# Nanobody design against the molybdopterin synthase sulfur carrier subunit

A phenylalanine on a β-strand near the N-terminus marks this site on the molybdopterin synthase sulfur carrier subunit. The surface around it mixes nonpolar and charged side chains and runs out to the C-terminal tail.

Target sequence: MSVHVKYFASLREAMGRSHDDIPFTTTITVTEVWKHATQNMQKPDRLLVAVNQEYASFDKEVCDGDEVAFFPPVTGG

Starting nanobody (VHH): EVQLVESGGGLVQPGGSLTLSCAASGSISHIFQMAWYRQAPGKKRELVAGIDSNGGTSYMDSVKGRFTISRDNAKNSVYLQMNSLRAEDTAVYYCTALAVARGGRPLDEYWGQGTLVTVSS

Structure prediction before any mutation:
């Protein structure tokens, strides 16, 4: 009954941790996952997300047992 | 099992050139992004150059115009051409990939063992 959150690269370093598990009570968006997992930390610019190993938008709905990975881009400058 | 192996490091004089190579071995399903990082003694690791799945590239400011990242998708390899090298470029250089391995492995960040680049007169 949880969503598995992972952080990679410089985000992992900034967070001081590599993962969180948040309770799944109802279907929520990736945005809501971020808010719960990080306690509403300001989202970094151009943050990328993958849900179950595929790029996703922050509007994607997340289900019980899903893996949500957040990471910064290595491009964009 | 995915492994990244860097090569091409060495000792070079200021103004010289080196090409770093990184080959990803193992069964890879998908690569999200690849990058070169470096770390000099006593300093934080820093992102040097990155390349995404669409071929977009970027560089840290101090290496723009001197370094070029490229990739060969058929070989799952990434390269860093380093020109006009300076003493401050001395560091261990690491290849990284954010990727999914075949066989149901989770998305993960893979790191090479590093290759030393020394720029000294």

Every structure and binding outcome here is computed, and none is measured. Numbering is sequential along each chain and follows no antibody scheme. At each step a script edits the best binder so far, called the incumbent, and the variant is compared with it.

## 1. Phe32Asp/Ser53Asn

Binder Phe32, in CDR1, rests against target Ala50, Gln53, Glu54, Tyr55 and Phe71, with a backbone hydrogen bond to Tyr55. Binder Ser53, in CDR2, grazes that tyrosine. The pair seems strongly unfavorable to predicted binding and is dropped. No reliable complex forms in the model. Burying a charge where a ring sat is a likely cause, though the edits are not separated.

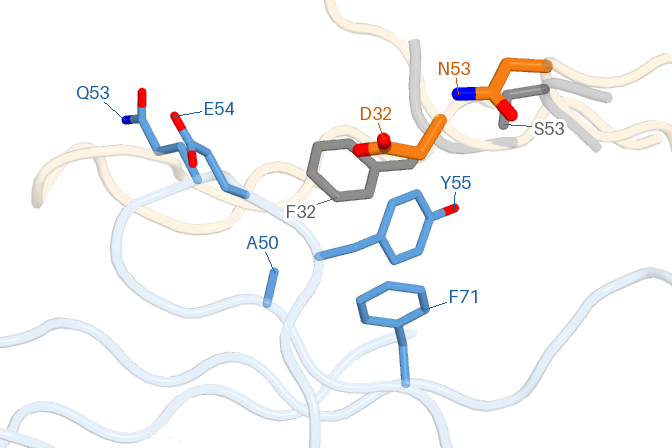
Phe32Asp/Ser53Asn is laid onto the earlier pose, with old side chains gray, new ones orange, and target Ala50, Gln53, Glu54, Tyr55 and Phe71 blue. Each close-up shows one of several predicted models, with close polar atoms joined by dashes; the text goes by what most predictions agree on, which may be fewer bonds.

## 2. His30Lys

His30, in CDR1, has no lasting contact with the target. With lysine here, the nanobody is predicted to bind more readily and becomes the incumbent. Lys30 forms a salt bridge with target Glu54 and a hydrogen bond to the backbone of target Gln53. Its reach and positive charge probably suit this acidic spot better than the shorter, mostly neutral histidine.

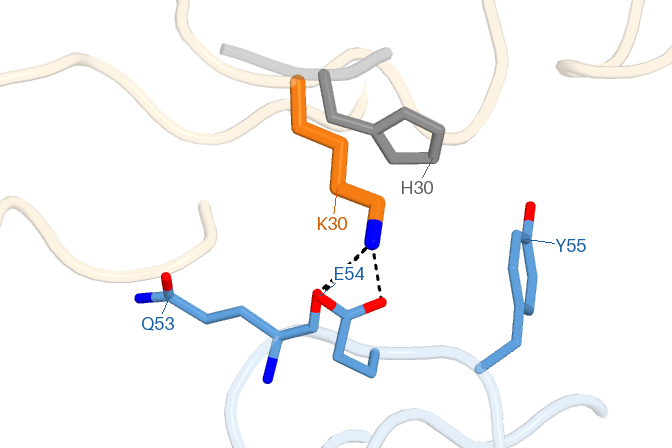
His30Lys is shown with target Gln53, Glu54 and Tyr55.

## 3. Ser58Gly/Leu107Ile

Ser58, in CDR2, touches target Thr75 and hydrogen-bonds to the Gly76 backbone. Leu107, in CDR3, leans on target Phe8. According to the prediction, the variant binds better than the incumbent, and both edits are kept.

Ile107 holds target Phe8, reaches Ala69 and makes a backbone hydrogen bond to Lys6, while binder Gly58 only skims the tail. Binder Glu109 gains a salt bridge with target Arg12, and binder Asp52 loses its hydrogen bond to target Thr75. The β-branched isoleucine may favor an extended backbone beside the target's strand, but neither edit can be credited alone.

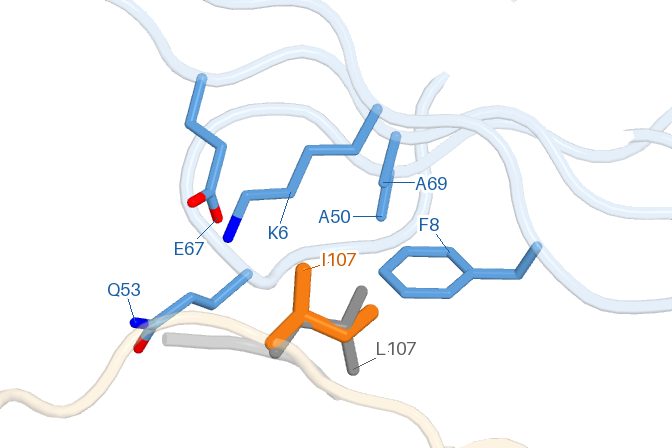
Leu107Ile is shown with target Lys6, Phe8 and Ala69.

## 4. Asp52Lys/Asp108Arg

Asp52, in CDR2, sits against target Thr75, and Asp108, in CDR3, brushes target Phe8. In the model these charge reversals appear unfavorable to binding, so the incumbent stands. The new residues make much the same contacts, but binder Ile107 shifts from target Ala69 to Gln53, and binder Glu109 leaves target Phe8. The cost may lie in how CDR3 is seated.

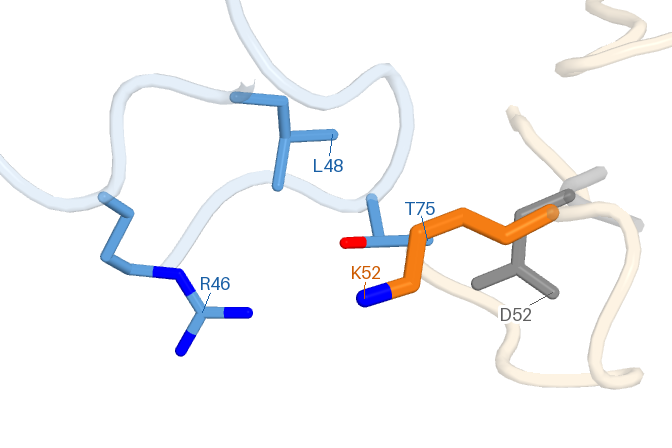
Asp52Lys is shown with target Arg46, Leu48 and Thr75.

## 5. Gln33Trp

Gln33, in CDR1, contacts target Phe71 and Val74 and hydrogen-bonds to the Pro72 backbone. Given tryptophan, the nanobody is expected to bind less readily, and the edit is dropped. Trp33 keeps the packing and reaches target Ala9, but the hydrogen bond is gone. Extra nonpolar surface apparently does not repay that loss.

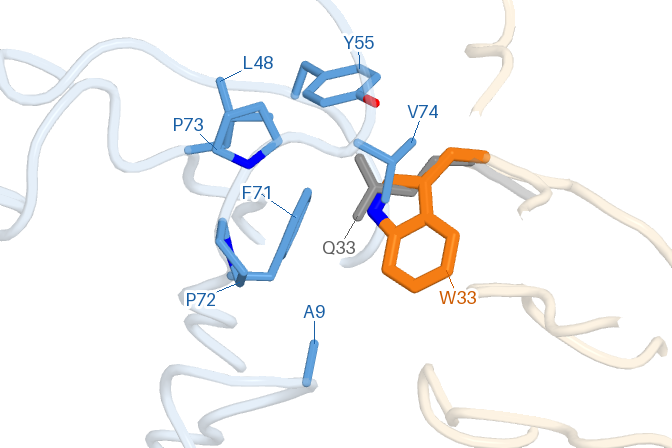
Gln33Trp is shown with target Ala9, Phe71, Pro72 and Val74.

## 6. Lys30Leu/Phe32Asp

Binder Lys30 engages target Glu54 and the Gln53 backbone, while binder Phe32 covers target Ala50, Gln53 and Tyr55. The prediction has this variant binding far worse than the incumbent, with no dependable placement. Leucine cannot form the salt bridge, and aspartate again replaces the ring, so CDR1 probably loses its hold.

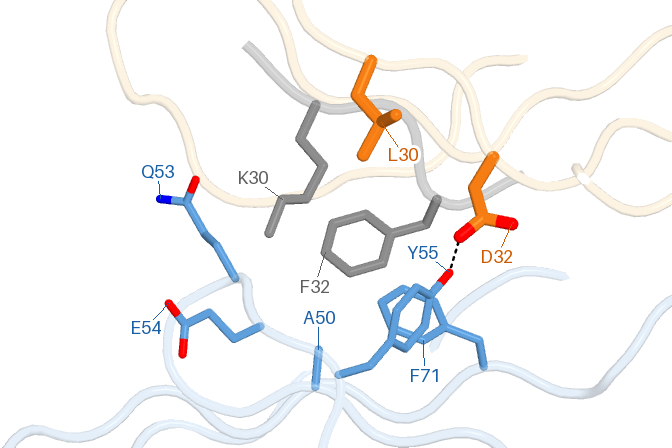
Lys30Leu/Phe32Asp is shown with target Ala50, Gln53, Glu54 and Tyr55.

## 7. Lys30His/Ile107Pro

Binder Lys30 pairs with target Glu54, and binder Ile107 lies along target Lys6, Phe8 and Ala69. Placed in the incumbent, these edits seem highly unfavorable to modelled binding, and no settled complex emerges. The starting design docks with His30, so suspicion falls on proline in this loop, though the step does not isolate it.

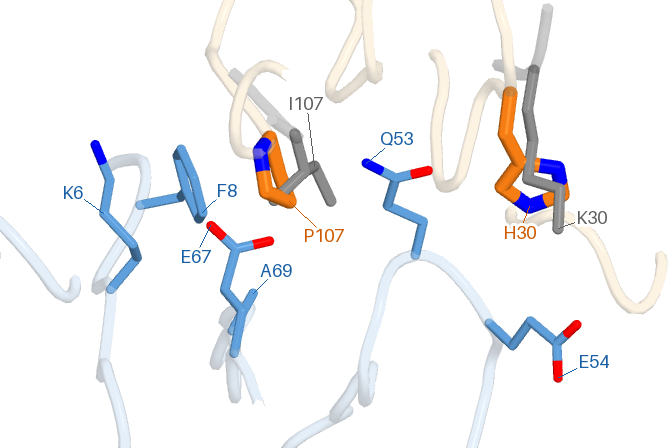
Lys30His/Ile107Pro is shown with target Lys6, Phe8, Glu54 and Ala69.

## 8. Arg105Gly

Arg105, in CDR3, makes a backbone hydrogen bond to target Gln53. Without this side chain, the nanobody is predicted to bind about as before, and the incumbent keeps its arginine. Gly105 retains the bond, and binder Ile107 gains a backbone hydrogen bond to target Glu67. The arginine side chain seems to add little in this arrangement.

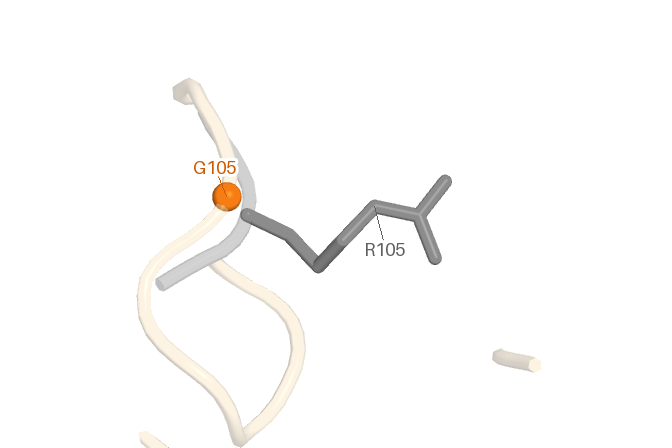
Arg105Gly is shown with no target residue near enough to draw.

## 9. Thr57Gln/Pro106Tyr

Thr57, in CDR2, grazes target Thr75, and Pro106, in CDR3, lightly meets target Lys6, Gln53 and Glu67. By the prediction, the variant binds worse than the incumbent and is set aside. Tyr106 settles against target Glu67, and binder Gly58 gains a backbone hydrogen bond with target Val74. However, binder Ala35, Asp52 and Ile107 lose their packing with target Val74, Thr75 and Ala69, respectively, which may outweigh the gains.

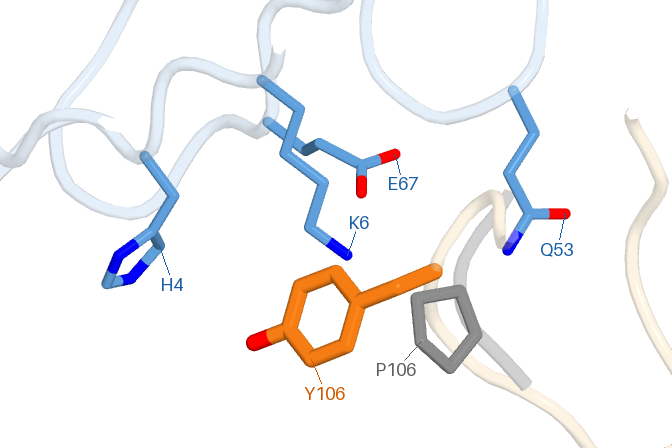
Pro106Tyr is shown with target His4, Lys6, Gln53 and Glu67.

## 10. Phe32Tyr

Binder Phe32 lies against target Ala50, Gln53 and Tyr55, with a backbone hydrogen bond to the last. Adding a hydroxyl appears unfavorable to computed binding, so phenylalanine stays. Tyr32 hydrogen-bonds to the backbone of target Gln53 but gives up Ala50 and the bond to Tyr55. Satisfying the hydroxyl may pull the ring out of its nonpolar seat.

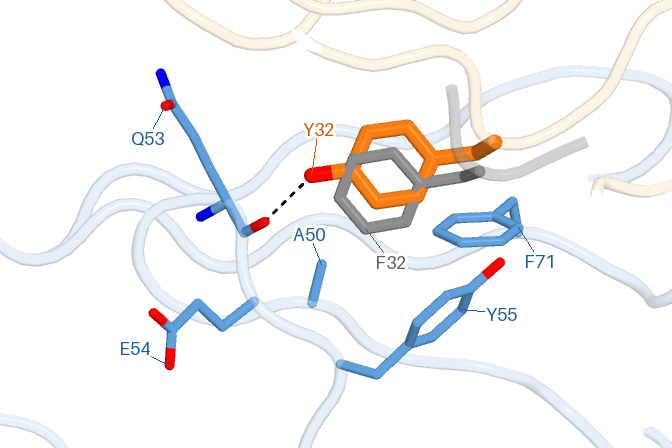
Phe32Tyr is shown with target Ala50, Gln53 and Tyr55.

## 11. Arg105Phe/Glu109Pro

Binder Arg105 bonds through its backbone to target Gln53. Glu109, also in CDR3, touches target Phe8 and Ala9, hydrogen-bonds to the Ala9 backbone and pairs with Arg12. So edited, the nanobody is predicted to bind far less readily, and the incumbent stands. The model finds no convincing complex. Proline removes the acid and restricts the backbone, a plausible cause, although the new phenylalanine may contribute.

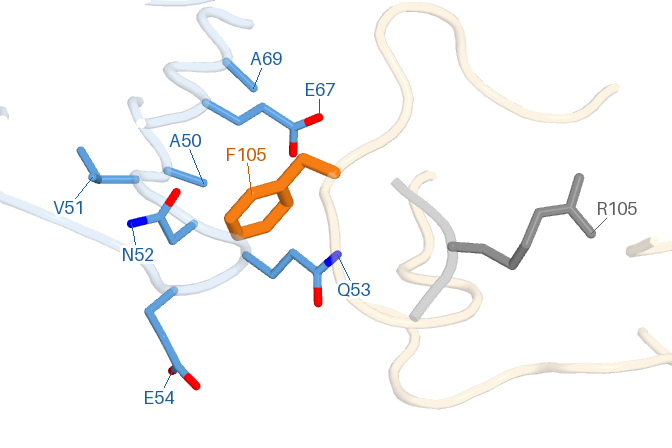
Arg105Phe is laid onto the earlier pose beside target Asn52, Gln53 and Glu67.

## 12. Arg105His/Ile107Thr

Binder Arg105 and Ile107 make backbone hydrogen bonds to target Gln53 and Lys6, respectively, and the isoleucine also contacts target Phe8 and Ala69. According to the model, the variant binds far worse than the incumbent and cannot be placed reliably. Threonine keeps the β-branch but brings a hydroxyl to a nonpolar patch, which may be the trouble. The histidine's share is unknown.

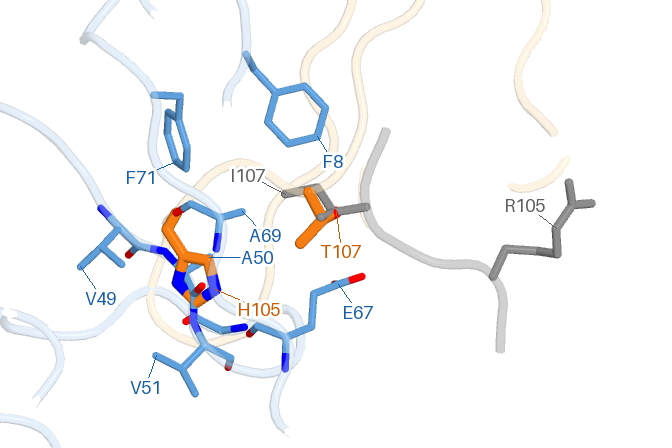
Arg105His/Ile107Thr is laid onto the earlier pose beside target Phe8, Glu67, Ala69 and Phe71.

## 13. Leu98Ile/Asp108Ile

Leu98, in CDR3, spans target Phe8 and Phe71, while binder Asp108 just reaches the former. The pair seems strongly unfavorable to predicted binding and is dropped. Ile98 loses target Phe71, and Ile108 makes only glancing contact. Binder Ala35, Asp52 and Ile107 also lose packing, despite gains elsewhere. Branching nearer the backbone may fit poorly between the rings, but removing the acid could matter too.

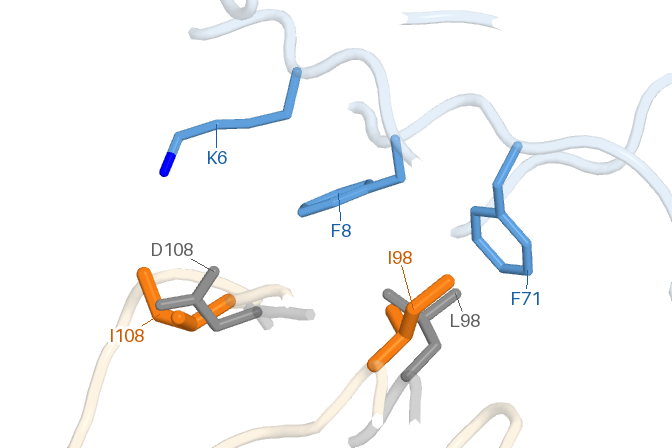
Leu98Ile/Asp108Ile is shown with target Lys6, Phe8 and Phe71.

## 14. Pro106His/Ile107Lys

Binder Pro106 skims target Lys6, Gln53 and Glu67, and binder Ile107 occupies the patch at target Phe8 and Ala69. With both replaced, the nanobody is expected to bind far less readily, and neither edit is kept. No clear binding mode remains. A positive charge on a nonpolar patch beside target Lys6 is a likely liability.

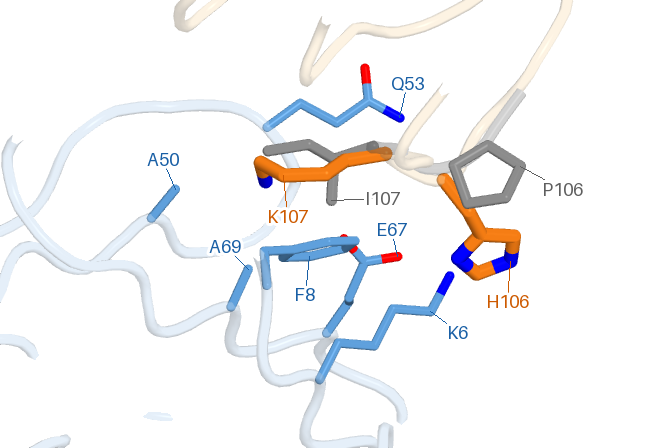
Pro106His/Ile107Lys is shown with target Lys6, Phe8, Glu67 and Ala69.

## 15. Gly50Tyr

Gly50, in CDR2, has faint contact with target Val74 and Thr75. The prediction puts this variant's binding far below the incumbent's, with no trustworthy complex. Glycine probably leaves room for the target's tail, which a tyrosine ring would crowd.

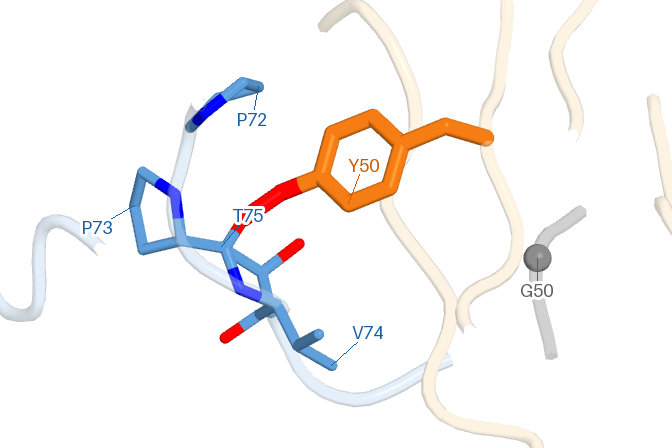
Gly50Tyr is shown with target Pro72, Pro73, Val74 and Thr75.

## 16. Ile107Pro

Binder Ile107 rests on target Phe8 and Ala69 and bonds through its backbone to Lys6. On its own, proline appears highly unfavorable to modelled binding and is dropped. There is no reliable structure to inspect. Following directly on binder Pro106, it may lock the loop into an unsuitable shape.

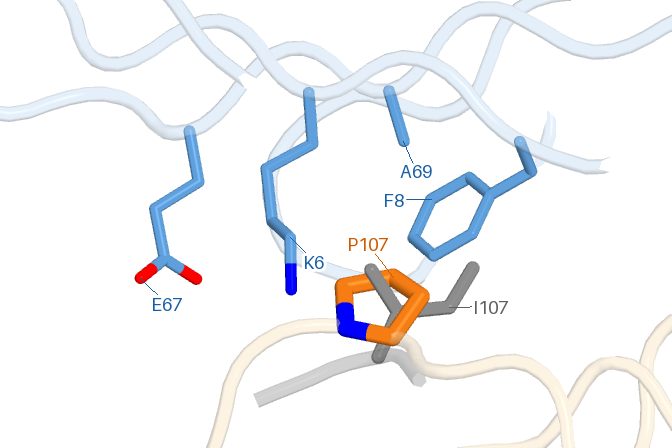
Ile107Pro is shown with target Lys6, Phe8, Glu67 and Ala69.

## 17. Phe32Val/Glu109Tyr

Binder Phe32 covers target Ala50, Gln53 and Tyr55, and binder Glu109 engages target Phe8, Ala9 and Arg12. Carrying these edits, the nanobody is predicted to bind far less readily, and the incumbent stands. It finds no definite position on the target. Valine is probably too small to replace the ring, and tyrosine cannot form the salt bridge. Either loss could be responsible.

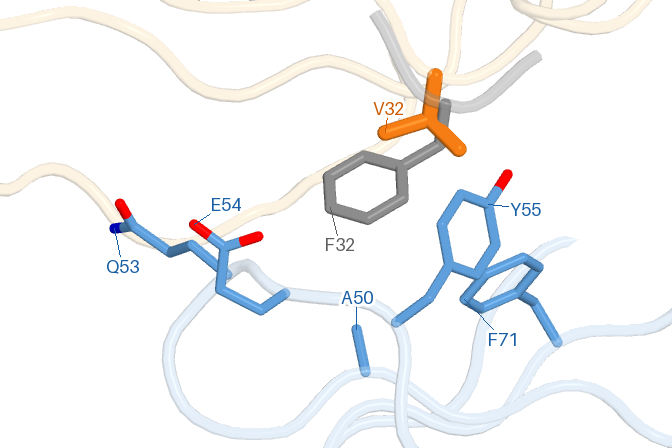
Phe32Val is laid onto the earlier pose beside target Ala50, Gln53 and Tyr55.

## 18. Pro106Gly/Ile107Pro

Binder Pro106 brushes target Lys6, Gln53 and Glu67, while binder Ile107 holds target Lys6, Phe8 and Ala69. According to the prediction, this variant binds better than the incumbent and replaces it.

Pro107 keeps the backbone hydrogen bond to target Lys6 and the packing with Ala69, though not with Phe8. Gly106 touches little. Binder Gly104 gains a backbone hydrogen bond to target Gln53 as binder Arg105 gives one up and comes against target Asn52. Binder Phe32 also reaches target Glu54. Since Ile107Pro alone fares so poorly in step 16, the glycine makes the difference, probably by letting the loop bend around the relocated proline.

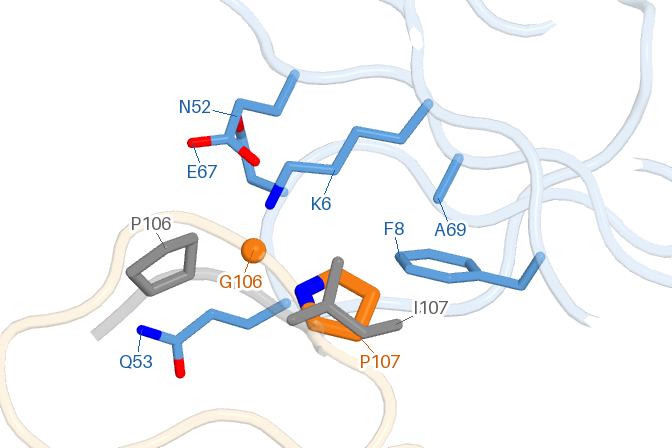
Pro106Gly/Ile107Pro is shown with target Lys6, Phe8, Asn52, Gln53, Glu67 and Ala69.

## 19. Thr57Pro/Arg105Asp

Binder Thr57 grazes target Thr75 and Gly76. Binder Arg105 now lies against target Asn52 and Glu67, hydrogen-bonds to the Gly65 backbone and has a backbone-to-backbone bond with Gln53. The pair seems strongly unfavorable to computed binding and is dropped. Asp105 makes only slight contact, and binder Pro107 and Asp108 lose their hydrogen bond and salt bridge to target Lys6. Repulsion from target Glu67 may displace the loop, though Thr57Pro could share the blame.

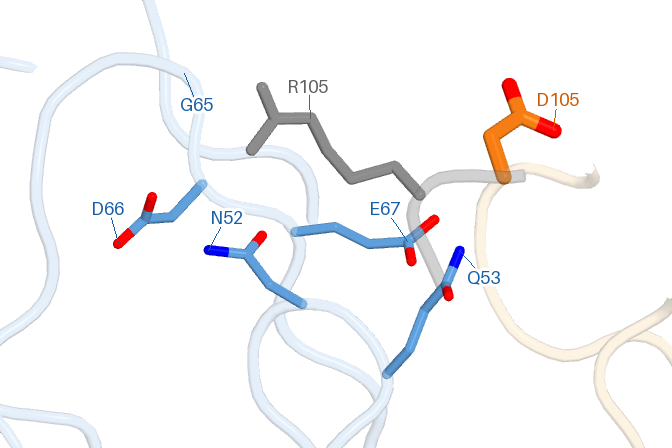
Arg105Asp is shown with target Asn52, Gln53, Gly65, Asp66 and Glu67.

## The final design and what the target wants

The best design comes from step 18 and carries His30Lys/Ser58Gly/Pro106Gly/Leu107Pro relative to the start. It is predicted to bind far better than the starting nanobody, with a confidently modelled interface.

Final sequence: EVQLVESGGGLVQPGGSLTLSCAASGSISKIFQMAWYRQAPGKKRELVAGIDSNGGTGYMDSVKGRFTISRDNAKNSVYLQMNSLRAEDTAVYYCTALAVARGGRGPDEYWGQGTLVTVSS

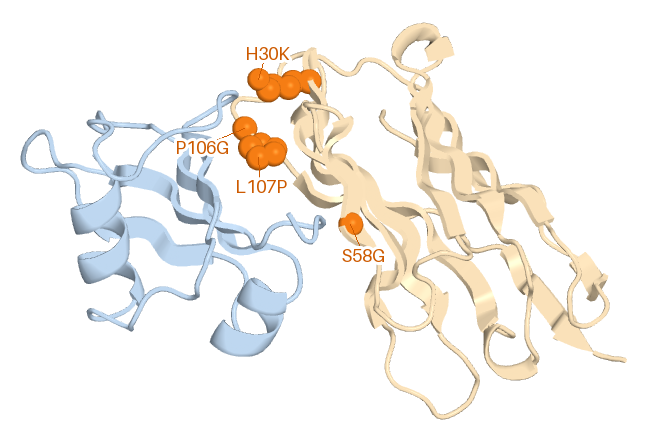
The whole final complex is shown with the target pale blue, the binder pale orange and side chains that differ from the start as orange spheres.

In CDR1, the predictions favor lysine at 30 to pair with target Glu54, phenylalanine at 32 against target Ala50 and Tyr55, and glutamine at 33 to bond with the backbone of target Pro72. Even tyrosine at 32 is disfavored, as is tryptophan at 33.

Along the target's tail they favor close packing without added bulk. Binder Ala35 and framework Leu47 meet target Val74, binder Asp52 meets target Thr75, and binder position 50 is best left small.

In CDR3 they favor Leu98 across target Phe8 and Phe71, and acids at 108 and 109 for target Lys6 and Arg12. Framework Arg45 adds a salt bridge with target Glu13. Binder position 107 wants a nonpolar residue over target Ala69, either isoleucine after Pro106 or, better, proline after Gly106. In the latter loop, binder Arg105 gains side-chain contacts that look worth keeping. The predictions argue against consecutive prolines at 106 and 107 and, on the weaker evidence of paired edits, against polar residues at 107 and acids at 32 or 105.